Reading a nanobody's interface with an AMP-binding enzyme domain

The target is an AMP-binding enzyme C-terminal domain from a rosid plant. The site, approached by a nanobody binder, spans strands, helices and the loops beside them.

Target sequence: MSSLYHVPPAELEALLLNHPDILDAAVIPFPDKEAGQCPMAYISRKPESDLSQKQVINFISEQVAPYKKIRKVAFIDSIPKTPSGKILRKDLIKLASSKL

Starting nanobody: QVQLVESGGGSVQAGGSLRLSCAASGRTDSLSMMAWFRQAPGKERENVAVIIIIGGPTYYAESVKGRFTISRDNAKNTVYLQMNSLKPEDTAVYYCAASSVISLEPTDPSKYDYWGQGTQVTVSS

Residues are numbered sequentially along each chain, not by an antibody scheme. All structures and changes in binding here are computed, not measured.

At the start, the binder's CDR3 lies along target F75, I76 and D77, while its CDR2 meets target M40, K72, A74, L95 and S97. Every substitution is in the binder, and each mutant is made from, and compared with, the best design so far.

Binder S103, in CDR3, hydrogen-bonds to target D77. Would S103→N tighten or loosen the predicted grip? Loosen it. Asparagine keeps the hydrogen bond, but binder K111 loses its salt bridge to D77, perhaps because the larger amide disturbs the arrangement around that carboxylate.

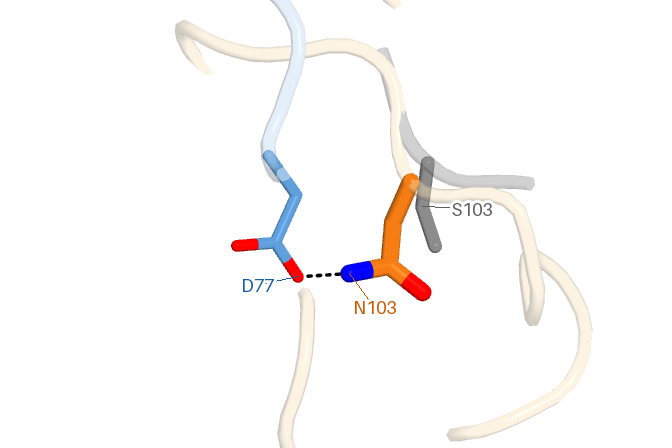
S103→N beside target D77, with the old side chain gray, the new one orange and target residues blue. Here and below, any dashes link polar atoms that lie close in one sampled model; a bond that most other predictions lack is treated as absent in the text.

Binder V101, in CDR3, rests against target I76 and D77. Is V101→T tolerated without loss of affinity? Yes, and predicted affinity even improves. Threonine keeps both contacts and adds a hydrogen bond to target R45, probably because it offers a hydroxyl within valine's branched shape. T101 is carried forward.

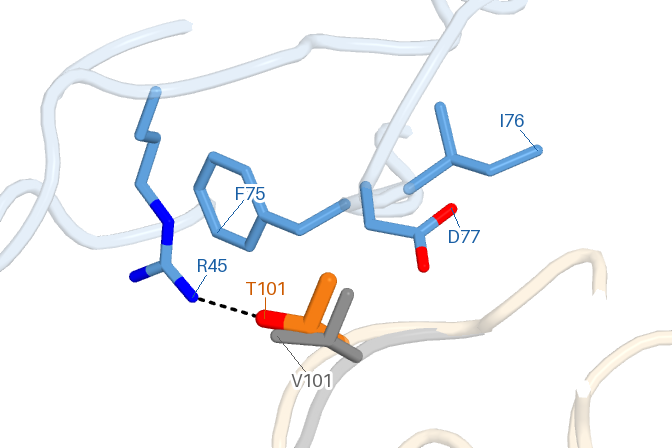
V101→T with target R45, F75, I76 and D77.

Binder T58, in CDR2, has no lasting target contact. Binder I102, in CDR3, touches target I76 and forms backbone hydrogen bonds with F75 and D77. Do T58→A and I102→T together rate as positive, negative or null for affinity? Negative, by prediction. T102 keeps those contacts and touches target L95, and A58 reaches target L100, but binder P57 leaves L95. A smaller, polar residue may suit the greasy surroundings of 102 less well, though neither substitution is isolated.

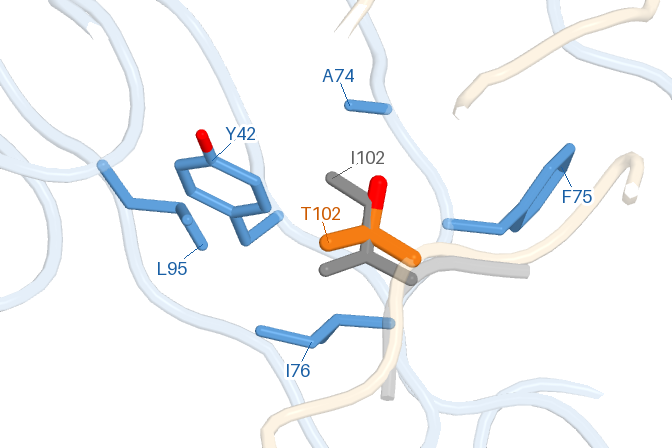
I102→T among target Y42, A74, F75, I76 and L95.

With binder I102 still against target I76 and bonded to the neighboring backbone, does I102→Y bring a gain, a loss or no change? A large predicted loss. The mutant cannot be placed reliably on the target, so its contacts are unknown. The ring may simply be too bulky.

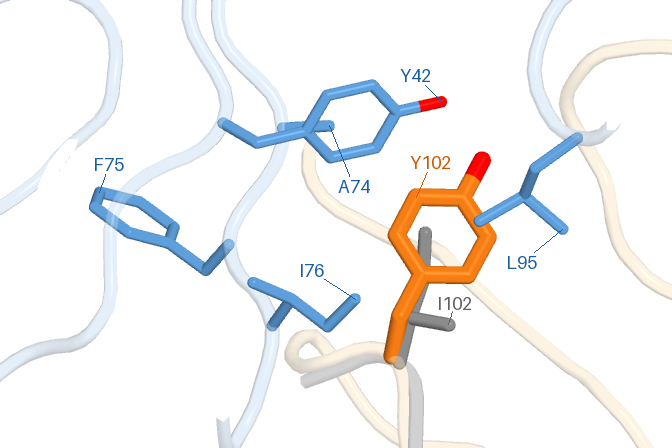
I102→Y among target Y42, A74, F75, I76 and L95.

Binder G56, in CDR2, only grazes target K99. Would G56→S tighten or loosen the modelled grip? Neither, likely. Serine just brushes target S97, and binder I54 picks up target F30. There seems to be room for a small side chain here but little for it to do. G56 stays.

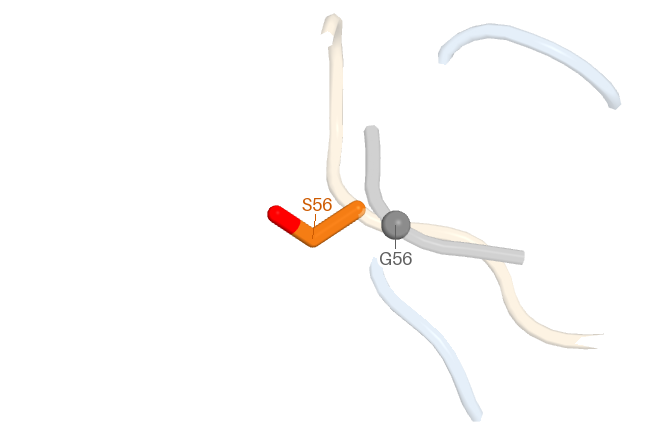
G56→S, with no target residue near enough to draw.

In CDR2, binder I54 sits against target M40 and K72, and binder G55 shares a backbone hydrogen bond with target S98. Are I54→M and G55→Q tolerated together? No, predicted affinity is lost. M54 only skims target K72 and A74, while Q55 meets target A96 without the S98 bond. Either looser packing or the missing bond could be responsible.

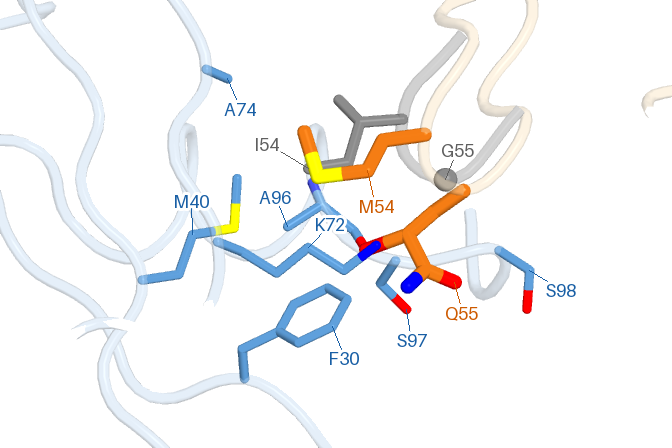
I54→M and G55→Q with target F30, M40, K72, A74, A96 and S98.

Binder S30, in CDR1, makes no consistent contact. Is S30→E positive, negative or null for affinity? Positive, the prediction says. Glutamate lies against target S52 and Q53 and hydrogen-bonds to the Q53 backbone, while binder I54 gains target F30. Its length and carboxylate probably let it reach a backbone NH that serine cannot. E30 is carried forward.

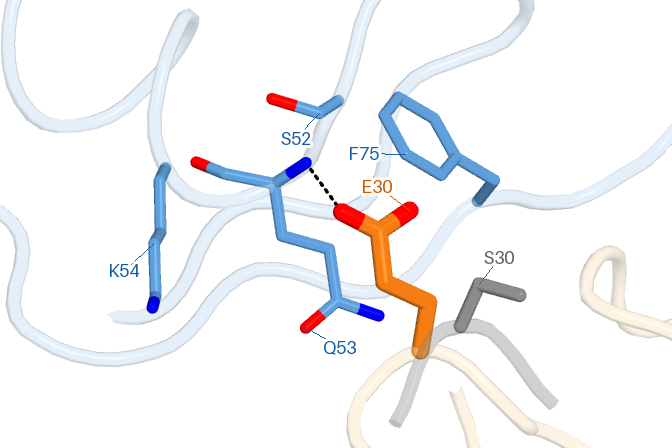
S30→E with target S52, Q53, K54 and F75.

Binder G55 bonds to target S98, and the backbone of binder L104, in CDR3, bonds to target D77. Gain, loss or no change from G55→K with L104→R? A predicted loss. R104 keeps its backbone bond, hydrogen-bonds to target S78 and touches P80. However, K55 trades the S98 bond for contact with target A96, and binder I54 shifts from target K72 to Y42. Disruption of CDR2 may outweigh the new contacts, but arginine's own effect is unresolved.

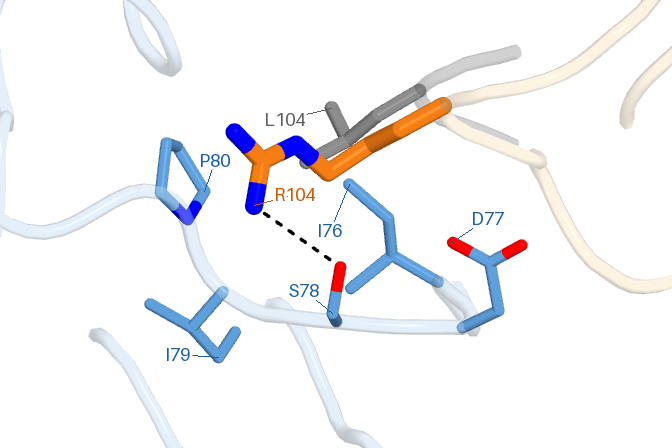
L104→R with target I76, D77, S78 and P80.

Would I102→M, at the binder residue that touches target I76 and pairs with F75 and D77, tighten or loosen the grip? Loosen it greatly, in the model. Methionine keeps these contacts and adds target Y42 and L95, yet binder G55 loses its S98 bond and binder P57 loses L95. The longer side chain may gain its contacts by displacing CDR2.

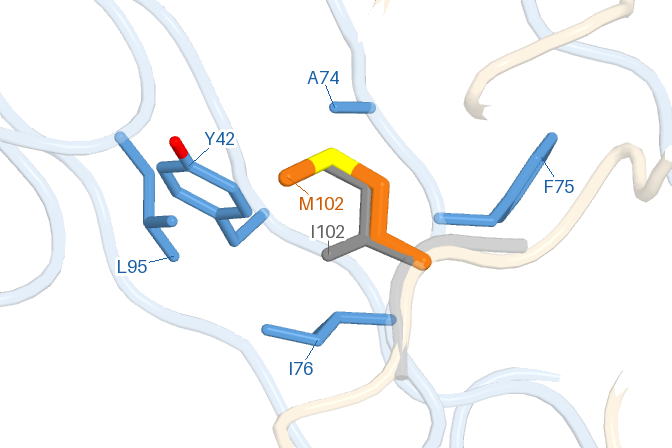
I102→M among target Y42, A74, F75, I76 and L95.

Is I102→L, which swaps the same residue against target I76 for its isomer, tolerated? No, computed affinity falls. Leucine keeps the backbone bonds and touches target Y42 and I76, but binder S100 loses a hydrogen bond to target R45. Shape appears to matter as well as greasiness, and isoleucine's branch next to the backbone may favor strand-like pairing.

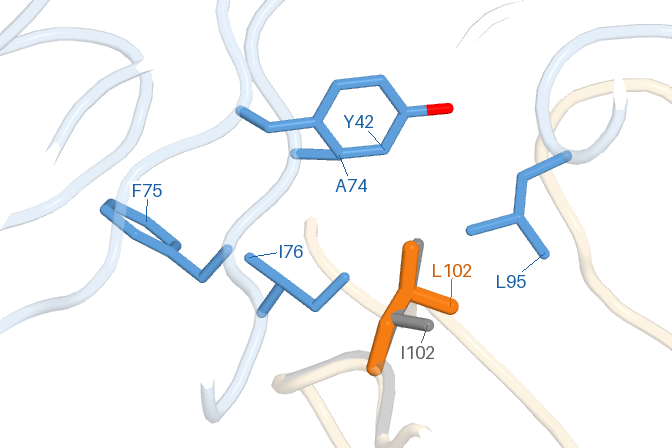
I102→L among target Y42, A74, F75, I76 and L95.

Binder E105, in CDR3, has no stable target partner. Does E105→T rate as positive, negative or null? Null for predicted affinity. Threonine finds no partner either, which probably explains why removing the charge matters little. E105 stays.

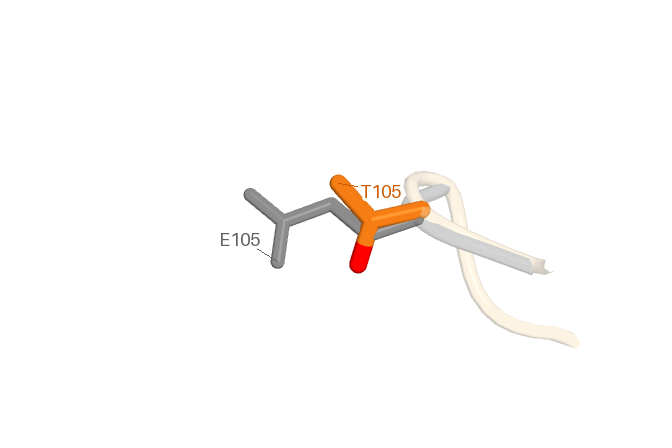
E105→T, with no target residue close enough to show.

Binder G55 holds target S98 backbone to backbone. Gain, loss or no change from G55→T alone? A large computed loss. Threonine touches target F30, M40 and A96, but the S98 bond disappears, binder I54 loses F30 and M40, and binder E30 no longer rests against target Q53. Every replacement for G55 has cost that bond, suggesting that the loop needs glycine's smallness or backbone freedom.

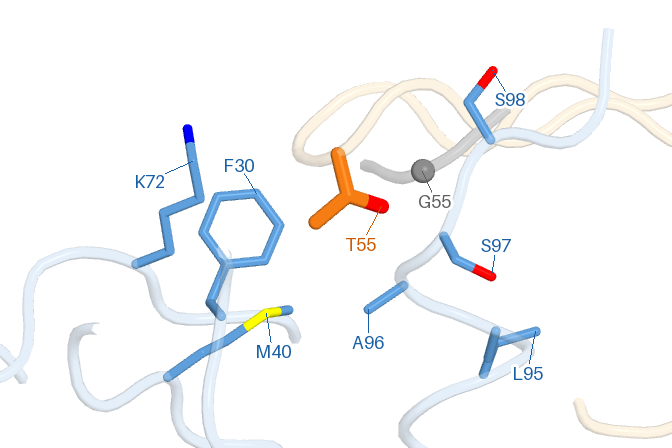
G55→T with target F30, M40, A96 and S98.

Binder S32, in CDR1, lightly brushes target Q53 and F75, while binder T101 bonds to target R45 and touches I76 and D77. Would S32→R with T101→V tighten or loosen the predicted grip? Loosen it. R32 hydrogen-bonds to target Q53 and the V73 backbone but brings its positive charge near target K72. V101 adds target F75 but cannot bond to R45. Binder S100 also loses R45, and binder E30 loses its Q53 bond and S52 contact. Both repulsion and lost hydrogen bonds plausibly contribute.

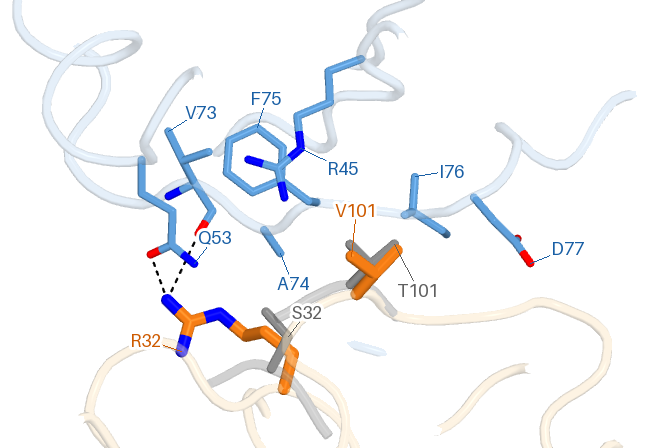
S32→R and T101→V with target R45, Q53, V73, F75, I76 and D77.

Binder T101 engages target R45, I76 and D77, and binder I102 pairs with the backbone of target F75 and D77. Are T101→D and I102→P tolerated together? No, predicted affinity drops sharply, and no trustworthy binding pose emerges. Proline lacks the backbone NH used in such pairing, and aspartate could repel D77, but their effects cannot be separated.

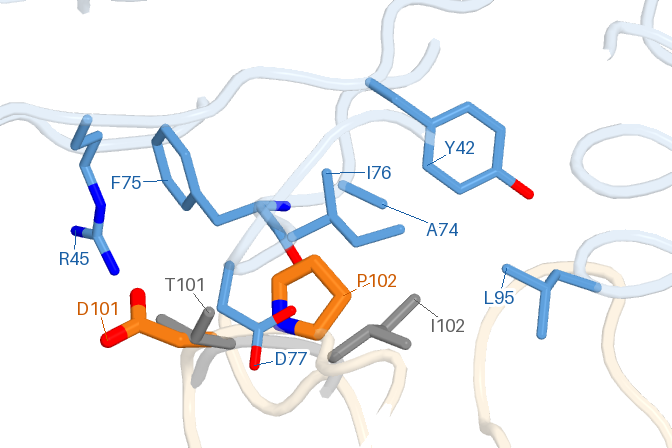
T101→D and I102→P laid onto the earlier design's pose, with target R45, F75, I76 and D77.

Binder E30 touches target S52 and Q53 and bonds to the Q53 backbone. Is E30→H positive, negative or null? Negative for predicted affinity. Histidine makes only glancing contact with both and loses the hydrogen bond, probably because its rigid ring cannot reproduce the carboxylate's placement.

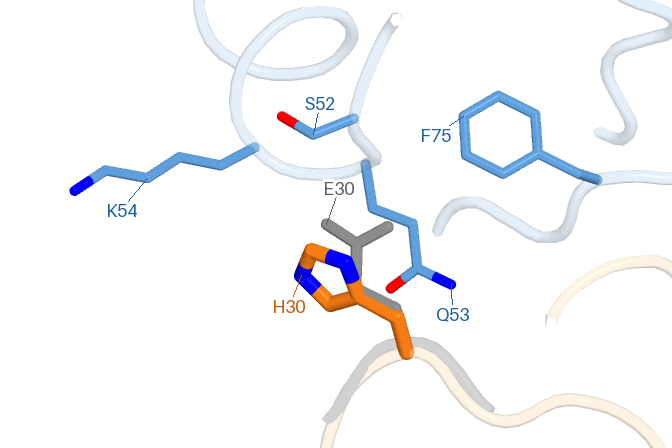
E30→H with target S52, Q53, K54 and F75.

Binder Y59, in CDR2, just grazes target L95. Gain, loss or no change from Y59→P? A modelled loss. Proline makes no lasting contact, binder G55 loses its S98 bond, and binder I54 exchanges target F30 for Y42. Proline's constrained backbone may reshape the loop.

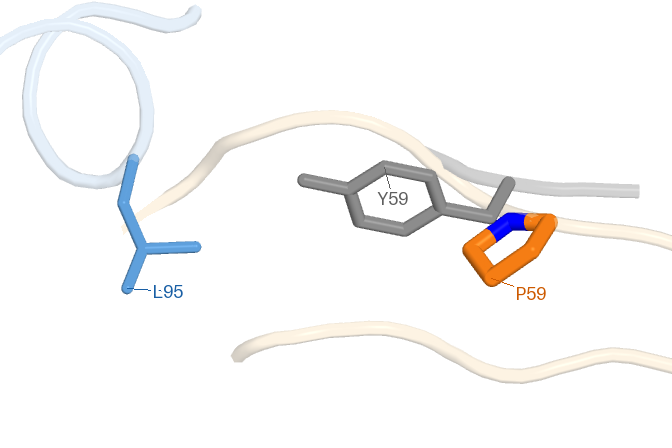
Y59→P near target L95.

Would Y59→V, at the same binder position on the fringe of target L95, tighten or loosen the predicted grip? Neither, likely. Valine also loses the faint contact, with nothing else changing. This suggests that proline's cost comes from its backbone effect and not from the missing ring. Y59 stays.

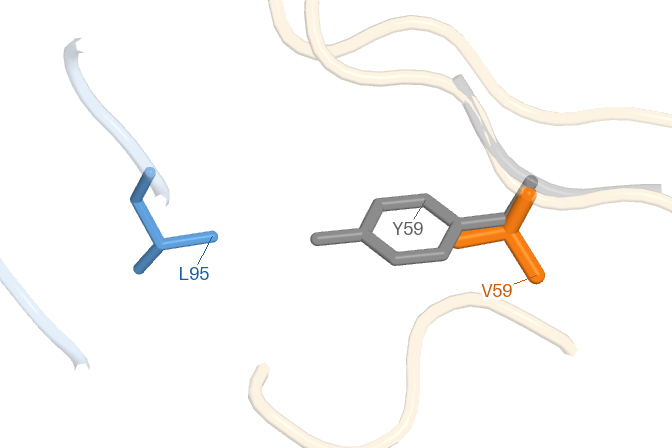
Y59→V near target L95.

Binder S32 skims target Q53 and F75, and binder P57, in CDR2, lies against target L95 and S97. Are S32→G and P57→V tolerated together? Yes, and computed affinity even improves. G32 has no regular contact, V57 keeps only L95, and binder G55 adds a backbone hydrogen bond with L95. Removing proline may let CDR2 settle closer, although neither substitution is tested alone. Both are carried forward.

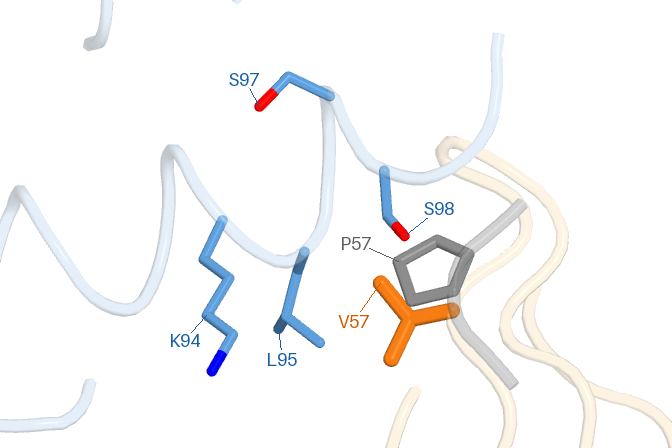
P57→V with target K94, L95, S97 and S98.

Binder I54 now nestles against target F30, M40, K72 and A96. Does I54→Y rate as positive, negative or null? Negative, as predicted here. Tyrosine keeps M40 and K72, reaches target V73 and A74, and hydrogen-bonds to target Q53 and the V73 backbone, but leaves F30 and A96. The new bonds apparently do not repay the loss of isoleucine's compact fit.

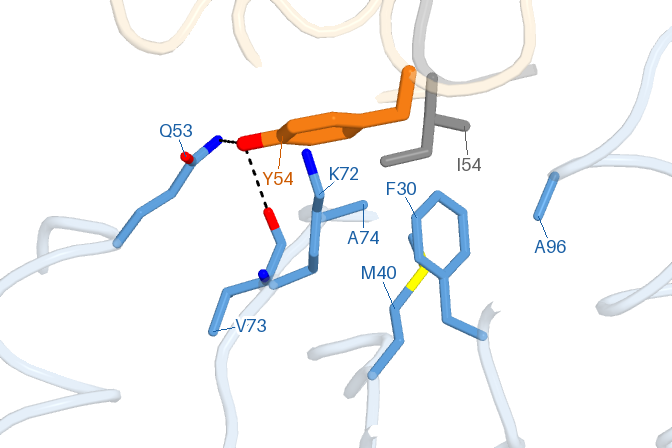
I54→Y with target F30, M40, Q53, K72, V73, A74 and A96.

The best design overall carries S30→E, S32→G, P57→V and V101→T. It is predicted to bind far better than the start, with a confidently modelled interface.

Final nanobody: QVQLVESGGGSVQAGGSLRLSCAASGRTDELGMMAWFRQAPGKERENVAVIIIIGGVTYYAESVKGRFTISRDNAKNTVYLQMNSLKPEDTAVYYCAASSTISLEPTDPSKYDYWGQGTQVTVSS

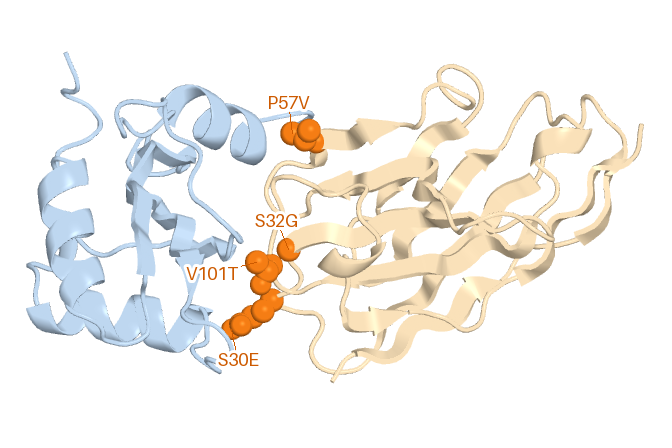
The whole final complex, with the target pale blue, the binder pale orange and side chains that differ from the start as orange spheres.

The predictions favor a CDR3 that pairs with the backbone of target F75 and D77, with isoleucine at binder 102 against target I76. Around it they favor small hydroxyl side chains: binder S100 and T101 toward target R45, and binder S103 toward D77, which also forms a salt bridge with binder K111.

In CDR2, they favor isoleucine at 54 against target F30 and M40, and glycine at 55 for backbone bonds to target L95 and S98. Valine at 57 is favored in combination with glycine at 32. In CDR1, glutamate at 30 suits the backbone of target Q53. Binder positions 56, 59 and 105 allow some variation.

The predictions argue against reshaping binder 54 or 102, adding a side chain at 55, placing proline at 59 and, less certainly, putting positive charge near target K72. Extra contacts tend not to help when they cost the hydrogen bonds and close packing already in place.